Designing a nanobody against a YlxP-like protein

The target is a YlxP-like protein from Planctomycetota, possibly a single domain of it, and the binder is a 115-residue nanobody.

Target sequence: MATTLGLLHLEFRIAGASSLKDKRRSVKSFKDRLAARRNVSVAEVEAQDDHRRAVVAVAMVGSDRRYVEGALQQIVNEAVAYRDMVLVEHELEWL

Starting nanobody: QLQLVESGGGLVQAGGSMRLSCAASRNEDLPIAGWHRQAPGKQRELVAKIYLDYTFYADSVKGRFTISRDNTKNTVYLQMNSLKVEDTAVYYCAALGKYLPDYYWGQGTQVTVSS

Structure prediction before any mutation:
Amino acid sequence: MATTLGLLHLEFRIAGASSLKDKRRSVKSFKDRLAARRNVSVAEVEAQDDHRRAVVAVAMVGSDRRYVEGALQQIVNEAVAYRDMVLVEHELEWL
Amino acid sequence: QLQLVESGGGLVQAGGSMRLSCAASRNEDLPIAGWHRQAPGKQRELVAKIYLDYTFYADSVKGRFTISRDNTKNTVYLQMNSLKVEDTAVYYCAALGKYLPDYYWGQGTQVTVSS
Repeated sequence: MATTLGLLHLEFRIAGASSLKDKRRSVKSFKDRLAARRNVSVAEVEAQDDHRRAVVAVAMVGSDRRYVEGALQQIVNEAVAYRDMVLVEHELEWL
Repeated sequence: QLQLVESGGGLVQAGGSMRLSCAASRNEDLPIAGWHRQAPGKQRELVAKIYLDYTFYADSVKGRFTISRDNTKNTVYLQMNSLKVEDTAVYYCAALGKYLPDYYWGQGTQVTVSS
């Protein structure tokens, strides 16, 4: 198989956010950082109207499963380290 | 009701070591746990956190502090080595459950590092 497609879901809590504006700033900052540094597609996919939660999906296509898996795992590390949101769950699927 | 109980704090000389423990009163699935500290006149700051097998450390403690978890005892540890006077603070354990809206906090334990 020459095509590998990985889908990573990241679920965050946004502690201290009092408005959707605060949440959207934090989510946008995280998404922009990923998009600038990596060859991925990134979108917020759930809880858009909840200022306390965010679910971000990250997709990567490639020809080497080991490389794609390593890159997505590094993104989990970045999510854990991100200060404006708290990662509470992640799931990696292969399509 | 989930409660977190810290232990292991006290007085230690600079350069010394100390291990803090944080025990949960119930066997909850708490994939996120961490330690925060508050020095006199300062804001509470994150020191270390653990999510599953992933860890994060504040730059000021990286290489000196190690967070770990023993799920069989519902306990999270903070091993503090090469302690400095600036590490003096009240240390708070915090945990977050996946389905809970807020952090659970311990009452804090005083760590005092003397020169």

The site spans a target helix (Q73 to A81), a strand (V86 to H90) and the area around R13. Numbering runs sequentially along each chain rather than following an antibody scheme. All structures and binding outcomes here are computed, and none is measured.

At the start, the binder's CDR2 loop covers the helix and strand with K49, Y51, Y54 and F56. I32 in CDR1 and L96 in CDR3 rest on target V86 and V88, while binder K98 hydrogen-bonds through its backbone to target R13 and forms a salt bridge with E89. Each design is made from the best one so far, called the baseline, and compared with it.

Adding Y51→L to the binder should make binding much weaker. The tyrosine lies against target V80 and the stretch from L87 to H90, hydrogen-bonding to both the backbone and side chain of H90. Leucine is hydrophobic too, but it lacks the ring and hydroxyl, which may explain why this design has no reliable pose.

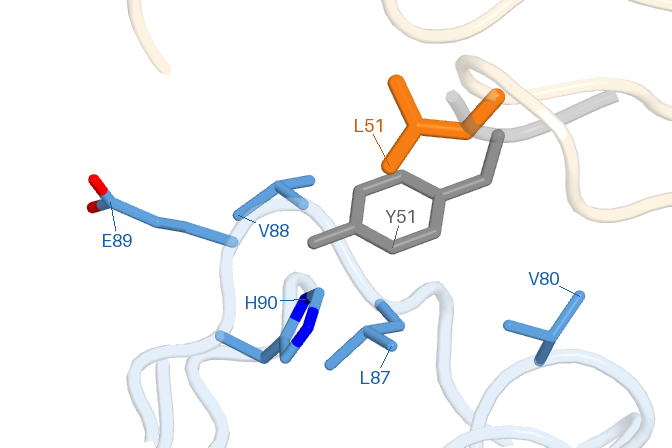
Y51→L laid onto the earlier pose, with the old side chain in gray, the new one in orange, and target V80 and L87 to H90 in blue. The close-ups each come from a single predicted structure, whose polar contacts are dashed; a bond that most other predictions lack is treated as absent in the text.

Versus the baseline, L100→V is predicted to bind worse. Binder L100, in CDR3, only grazes target R13, and the valine design cannot be placed with confidence, so the contacts do not explain the loss.

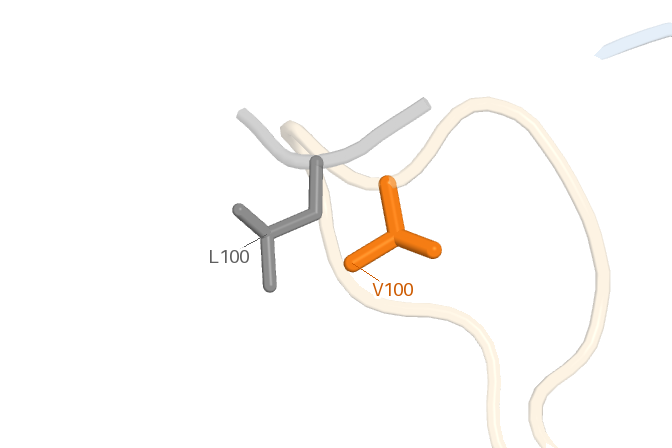
L100→V, with no target residue near enough to draw.

Carrying Y51→F, the binder is expected to bind worse than the baseline, and its pose is uncertain. Phenylalanine removes only the hydroxyl, which suggests that the hydrogen bonds to target H90 matter. The loss is smaller than with leucine, so the ring probably contributes as well.

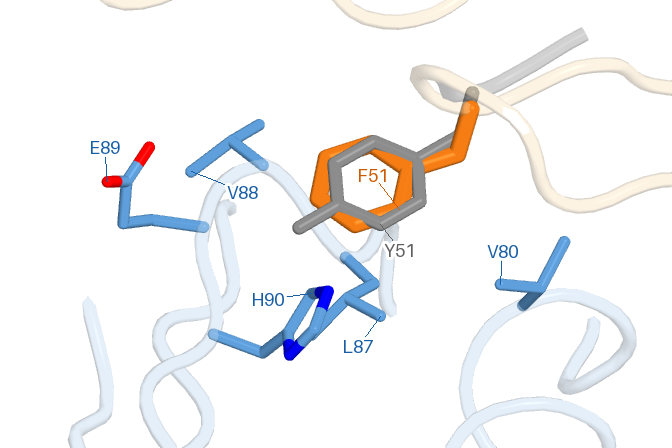
Y51→F beside target V80 and L87 to H90.

The computed outcome for Y51→D + Y54→V is a large loss, with no dependable pose. Binder Y54 normally leans on helix residues V76, N77 and V80 and hydrogen-bonds to target Q73. Both aromatic rings go, and aspartate would put a negative charge near target E89, but the two effects cannot be separated here.

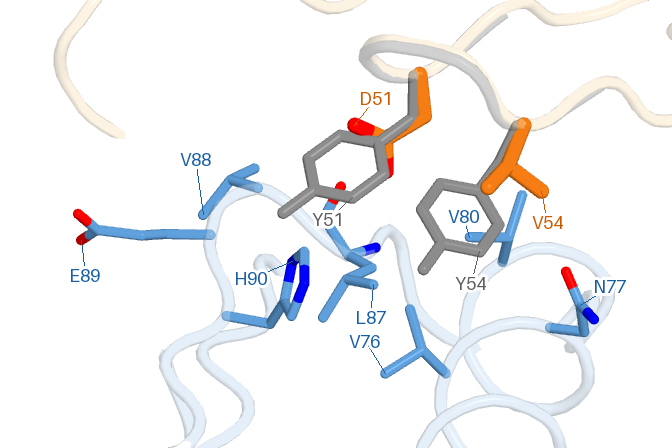
Y51→D + Y54→V laid onto the earlier pose, with target V76, N77, V80 and L87 to H90.

With K49→M + Y99→D, predicted engagement with the target fades sharply, and no clear pose emerges. Methionine cannot reproduce the hydrogen bond from binder K49 to the backbone of target V80, while binder Y99 in CDR3 has only a glancing contact with target R13 to lose. Either substitution could be responsible.

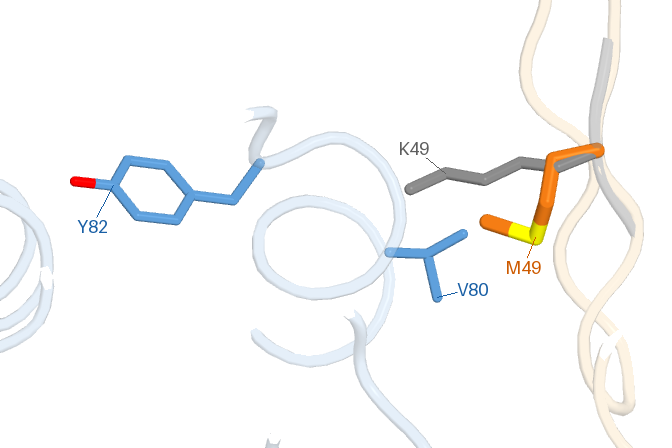
K49→M laid onto the earlier pose, near target V80 and Y82.

The P31→R + F56→L design is modelled as associating less readily than the baseline. Binder P31 in CDR1 just brushes target V88, and binder F56 rests on target A81. Losing proline's rigidity or the aromatic cover over that small alanine could each hurt, but there is no trustworthy pose to check.

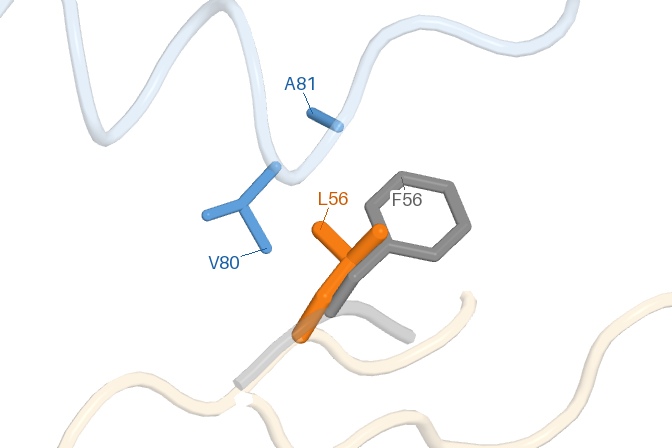
F56→L beside target V80 and A81.

Introducing Y51→V + Y103→R should weaken binding. Valine cannot make the tyrosine's hydrogen bonds to target H90, and binder Y103 in CDR3 has only marginal contact with target V86. The complex is too uncertain to show what the arginine does.

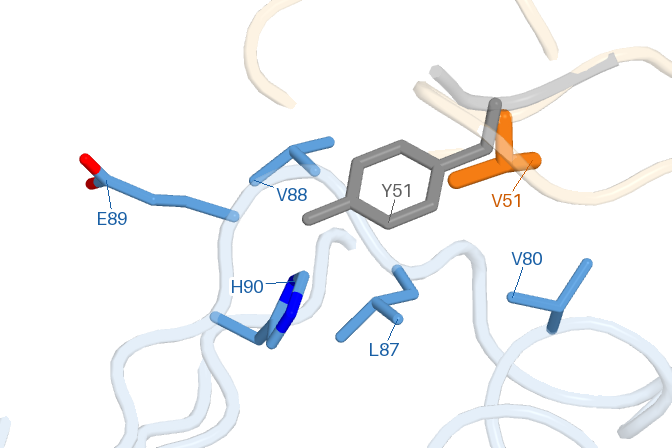
Y51→V laid onto the earlier pose, with target V80 and L87 to H90.

Against the baseline, Y51→W + Y99→E is predicted to bind far worse, without a convincing pose. Tryptophan may be too bulky for the tyrosine's place between target V80 and H90. However, this is also another design with an acid at binder position 99, so tryptophan cannot take all the blame.

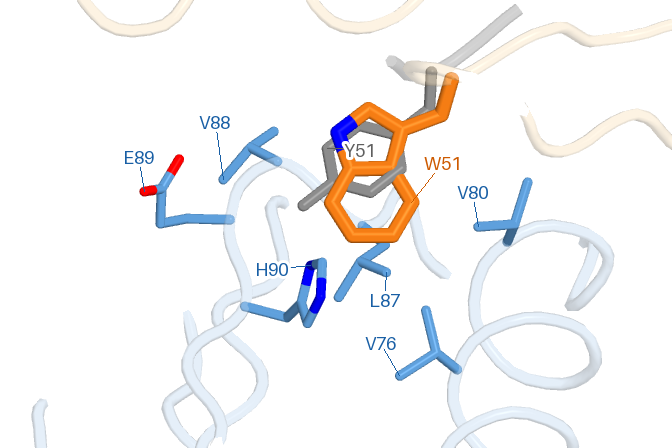
Y51→W among target V76, V80 and L87 to H90.

With Y51→V alone, the binder is expected to bind far worse, and again cannot be placed reliably. The short side chain presumably gives up much of the packing along the target strand as well as the hydrogen bonds. The milder loss alongside Y103→R hints that the arginine compensates somewhat, though no contact shows how.

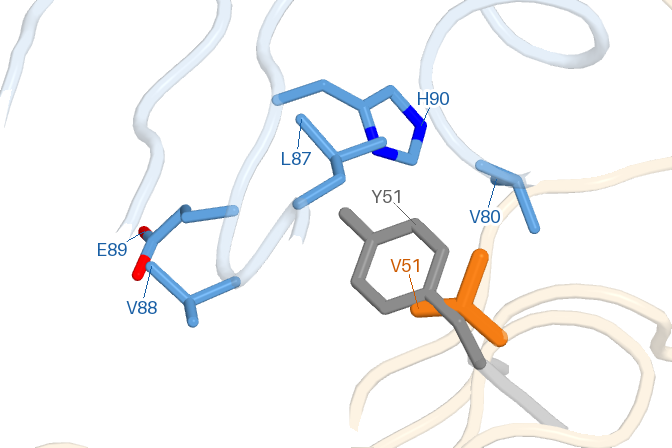
Y51→V beside target V80 and L87 to H90.

For L96→F + P101→S, the computed outcome is a gain. Binder F96 keeps the leucine's contacts with target R13, V86 and V88 and also reaches A15. Binder S101 lightly touches target R13, A15, G16 and R52, where proline has no steady contact. Elsewhere, binder Y103 settles on target V86, and binder Y54 trades its hydrogen bond to target Q73 for packing against H90. A broader hydrophobic face, a more flexible CDR3 or both could be responsible. The pair enters the baseline.

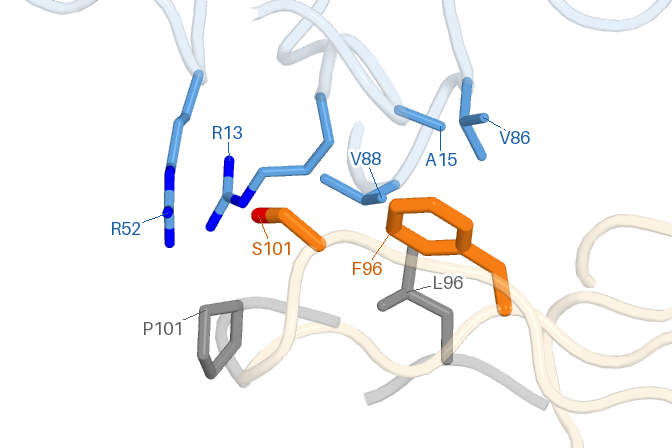
L96→F + P101→S with target R13, A15, R52, V86 and V88.

With I32→V, predicted engagement strengthens. In the current baseline, binder I32 contacts only target V88, whereas valine meets both V86 and V88. Being one carbon smaller may let it sit more snugly against these hydrophobic strand residues. This substitution is carried forward too.

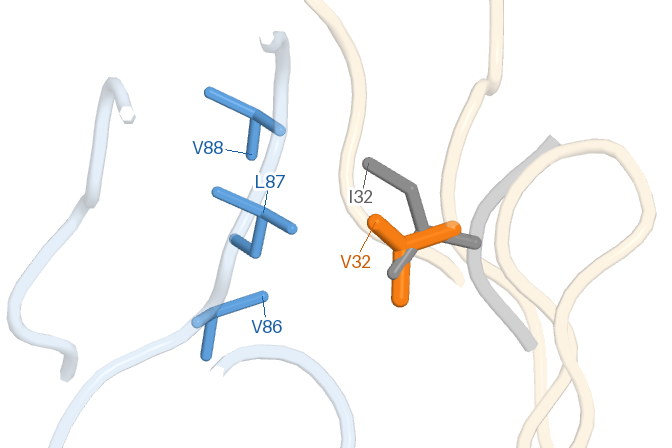
I32→V facing target V86, L87 and V88.

The K49→W design is modelled as associating far less readily, and its placement is unresolved. The lysine both lies against target V80 and hydrogen-bonds to its backbone. As with methionine earlier, the amine is gone, suggesting that this spot suits a slender, flexible hydrogen-bond donor.

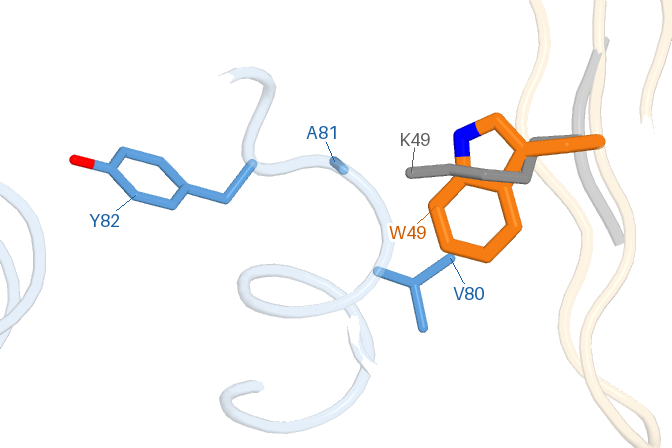
K49→W laid onto the earlier pose, with target V80, A81 and Y82.

Adding L100→F + D102→N should make binding weaker. Phenylalanine only skims target R13, as leucine does, while asparagine loses the aspartate's faint contact with target A15 and G16. Such small differences in CDR3 do not clearly account for the result.

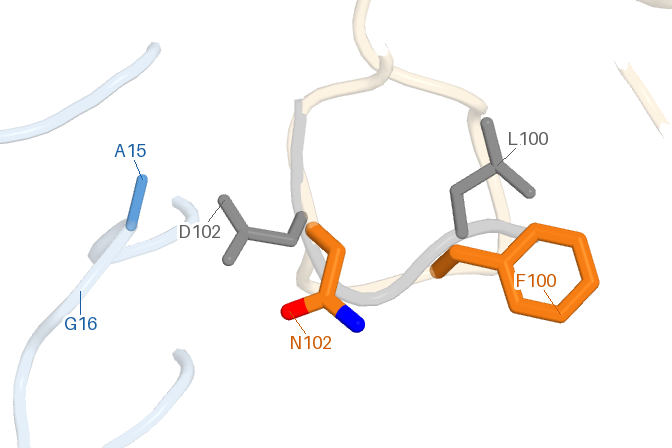
L100→F + D102→N near target A15 and G16.

Versus the baseline, Y51→N + L52→I is predicted to bind much worse, with no credible pose. Asparagine can hydrogen-bond, but probably lacks the reach and flat surface that tyrosine brings to the target strand. Binder L52 scarcely meets target H90, though its replacement may contribute as well.

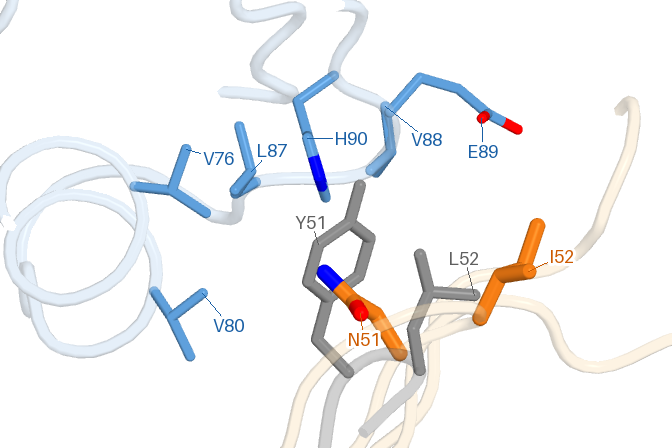
Y51→N + L52→I with target V76, V80 and L87 to H90.

Carrying Y54→V, the binder is expected to bind about as well as the baseline. Valine keeps the contacts with target N77 and V80 and drops those with V76 and H90, which therefore seem dispensable. This points toward Y51→D as the main problem in the earlier pair, although the baseline has since changed. Y54 stays.

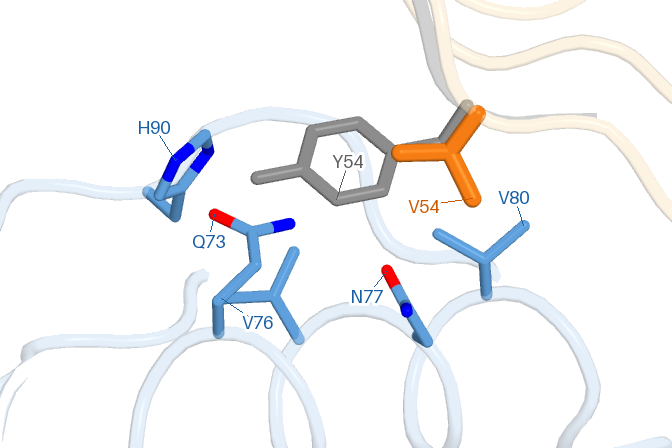
Y54→V with target Q73, V76, N77, V80 and H90.

The computed outcome for L52→F is a large loss. Leucine's light touch on target H90 gives way to a ring against E89, and binder L100 gains a backbone hydrogen bond to target R13. Meanwhile, binder P31, V32 and Y54 lose their packing on target V88, V86 and N77, respectively. The bulkier residue appears to shift the binder at the expense of more useful contacts.

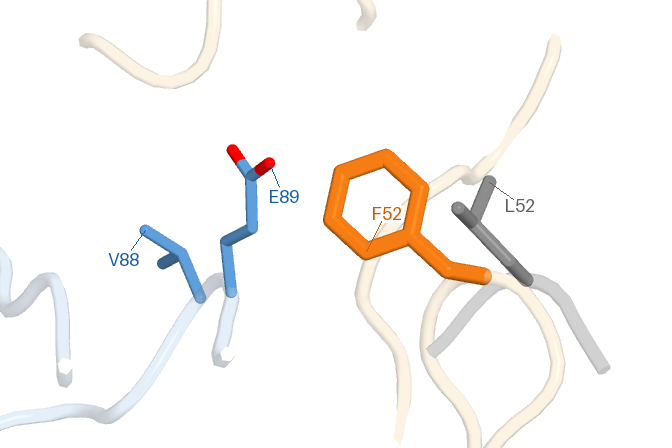
L52→F near target V88 and E89, with the old binder laid onto the new pose.

With L52→Q + G97→N, predicted engagement intensifies. Glutamine grazes target H90 just as leucine does, and binder position 97 in CDR3 makes no steady contact before or after. The differences lie elsewhere: binder S101 forms a backbone-to-backbone hydrogen bond with target G16 and binder K98 lies against target R13, while binder V32 and Y103 lose their packing on target V88 and V86, respectively. A change in CDR3 shape is plausible, but neither substitution can be credited alone. Both join the baseline.

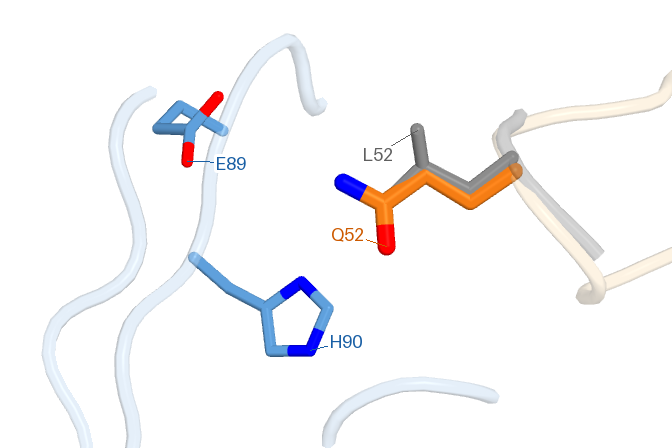
L52→Q beside target E89 and H90.

The F56→Y design is modelled as associating about as readily as the baseline. Either ring rests on target A81, and the added hydroxyl finds no evident partner, so F56 is kept.

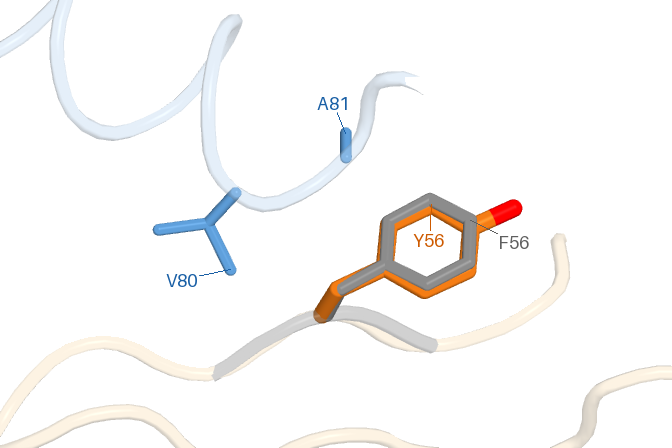
F56→Y beside target V80 and A81.

Introducing L30→I + Y103→D should make binding much weaker. Binder position 30 in CDR1 has no steady contact either way. Binder D103 swaps the tyrosine's packing on target A15 for a salt bridge with R13, while binder K98 regains its salt bridge to target E89 and binder V32 its contact with target V88. Yet binder F96 comes away from target R13, A15 and V88. The added charge pairs apparently cannot make up for the lost packing, though L30→I may also play a part.

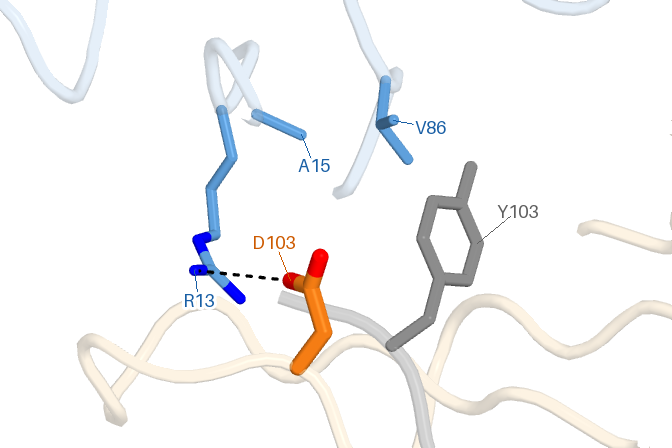
Y103→D with target R13, A15 and V86.

The best design overall carries I32→V + L52→Q + L96→F + G97→N + P101→S. It is predicted to bind far better than the starting nanobody, with moderate confidence in the modelled interface.

Final sequence: QLQLVESGGGLVQAGGSMRLSCAASRNEDLPVAGWHRQAPGKQRELVAKIYQDYTFYADSVKGRFTISRDNTKNTVYLQMNSLKVEDTAVYYCAAFNKYLSDYYWGQGTQVTVSS

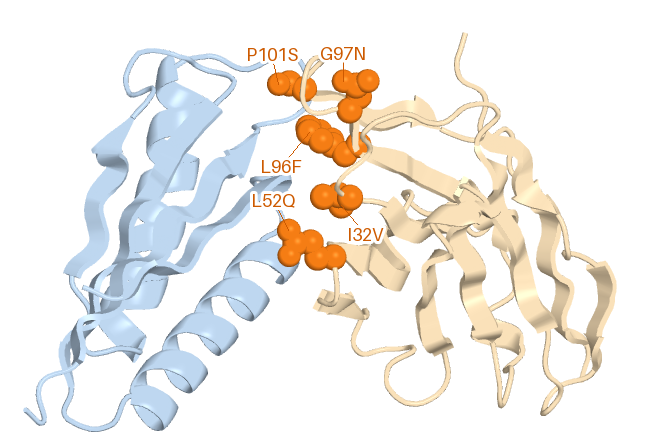
The whole final complex, with the target in pale blue, the binder in pale orange and the side chains that differ from the start as orange spheres.

For this target, the predictions most consistently favor tyrosine at binder position 51, where the ring covers target V80 and the L87 to H90 strand and the hydroxyl can hydrogen-bond to H90. They also favor lysine at 49, bonded to the backbone of target V80. The other helix contacts look more tolerant, with tyrosine or valine serving at binder position 54 and phenylalanine or tyrosine at 56.

Around target V86 and V88, the favored binder has a compact valine at 32 and a phenylalanine at 96 that extends to target R13 and A15. Its K98 holds target R13, its S101 meets target G16 and R52, and its Y103 covers target A15. Binder F96 and S101 are supported only as a pair, as are Q52 and N97.

The predictions argue against replacing Y51, putting tryptophan at 49 or phenylalanine at 52, and assuming that a lightly contacting residue such as binder L100 is free to change. Acids at binder positions 99 and 103 are also suspect, though seen only alongside other substitutions. A new salt bridge or hydrogen bond seems a poor trade here when it costs established packing on the target.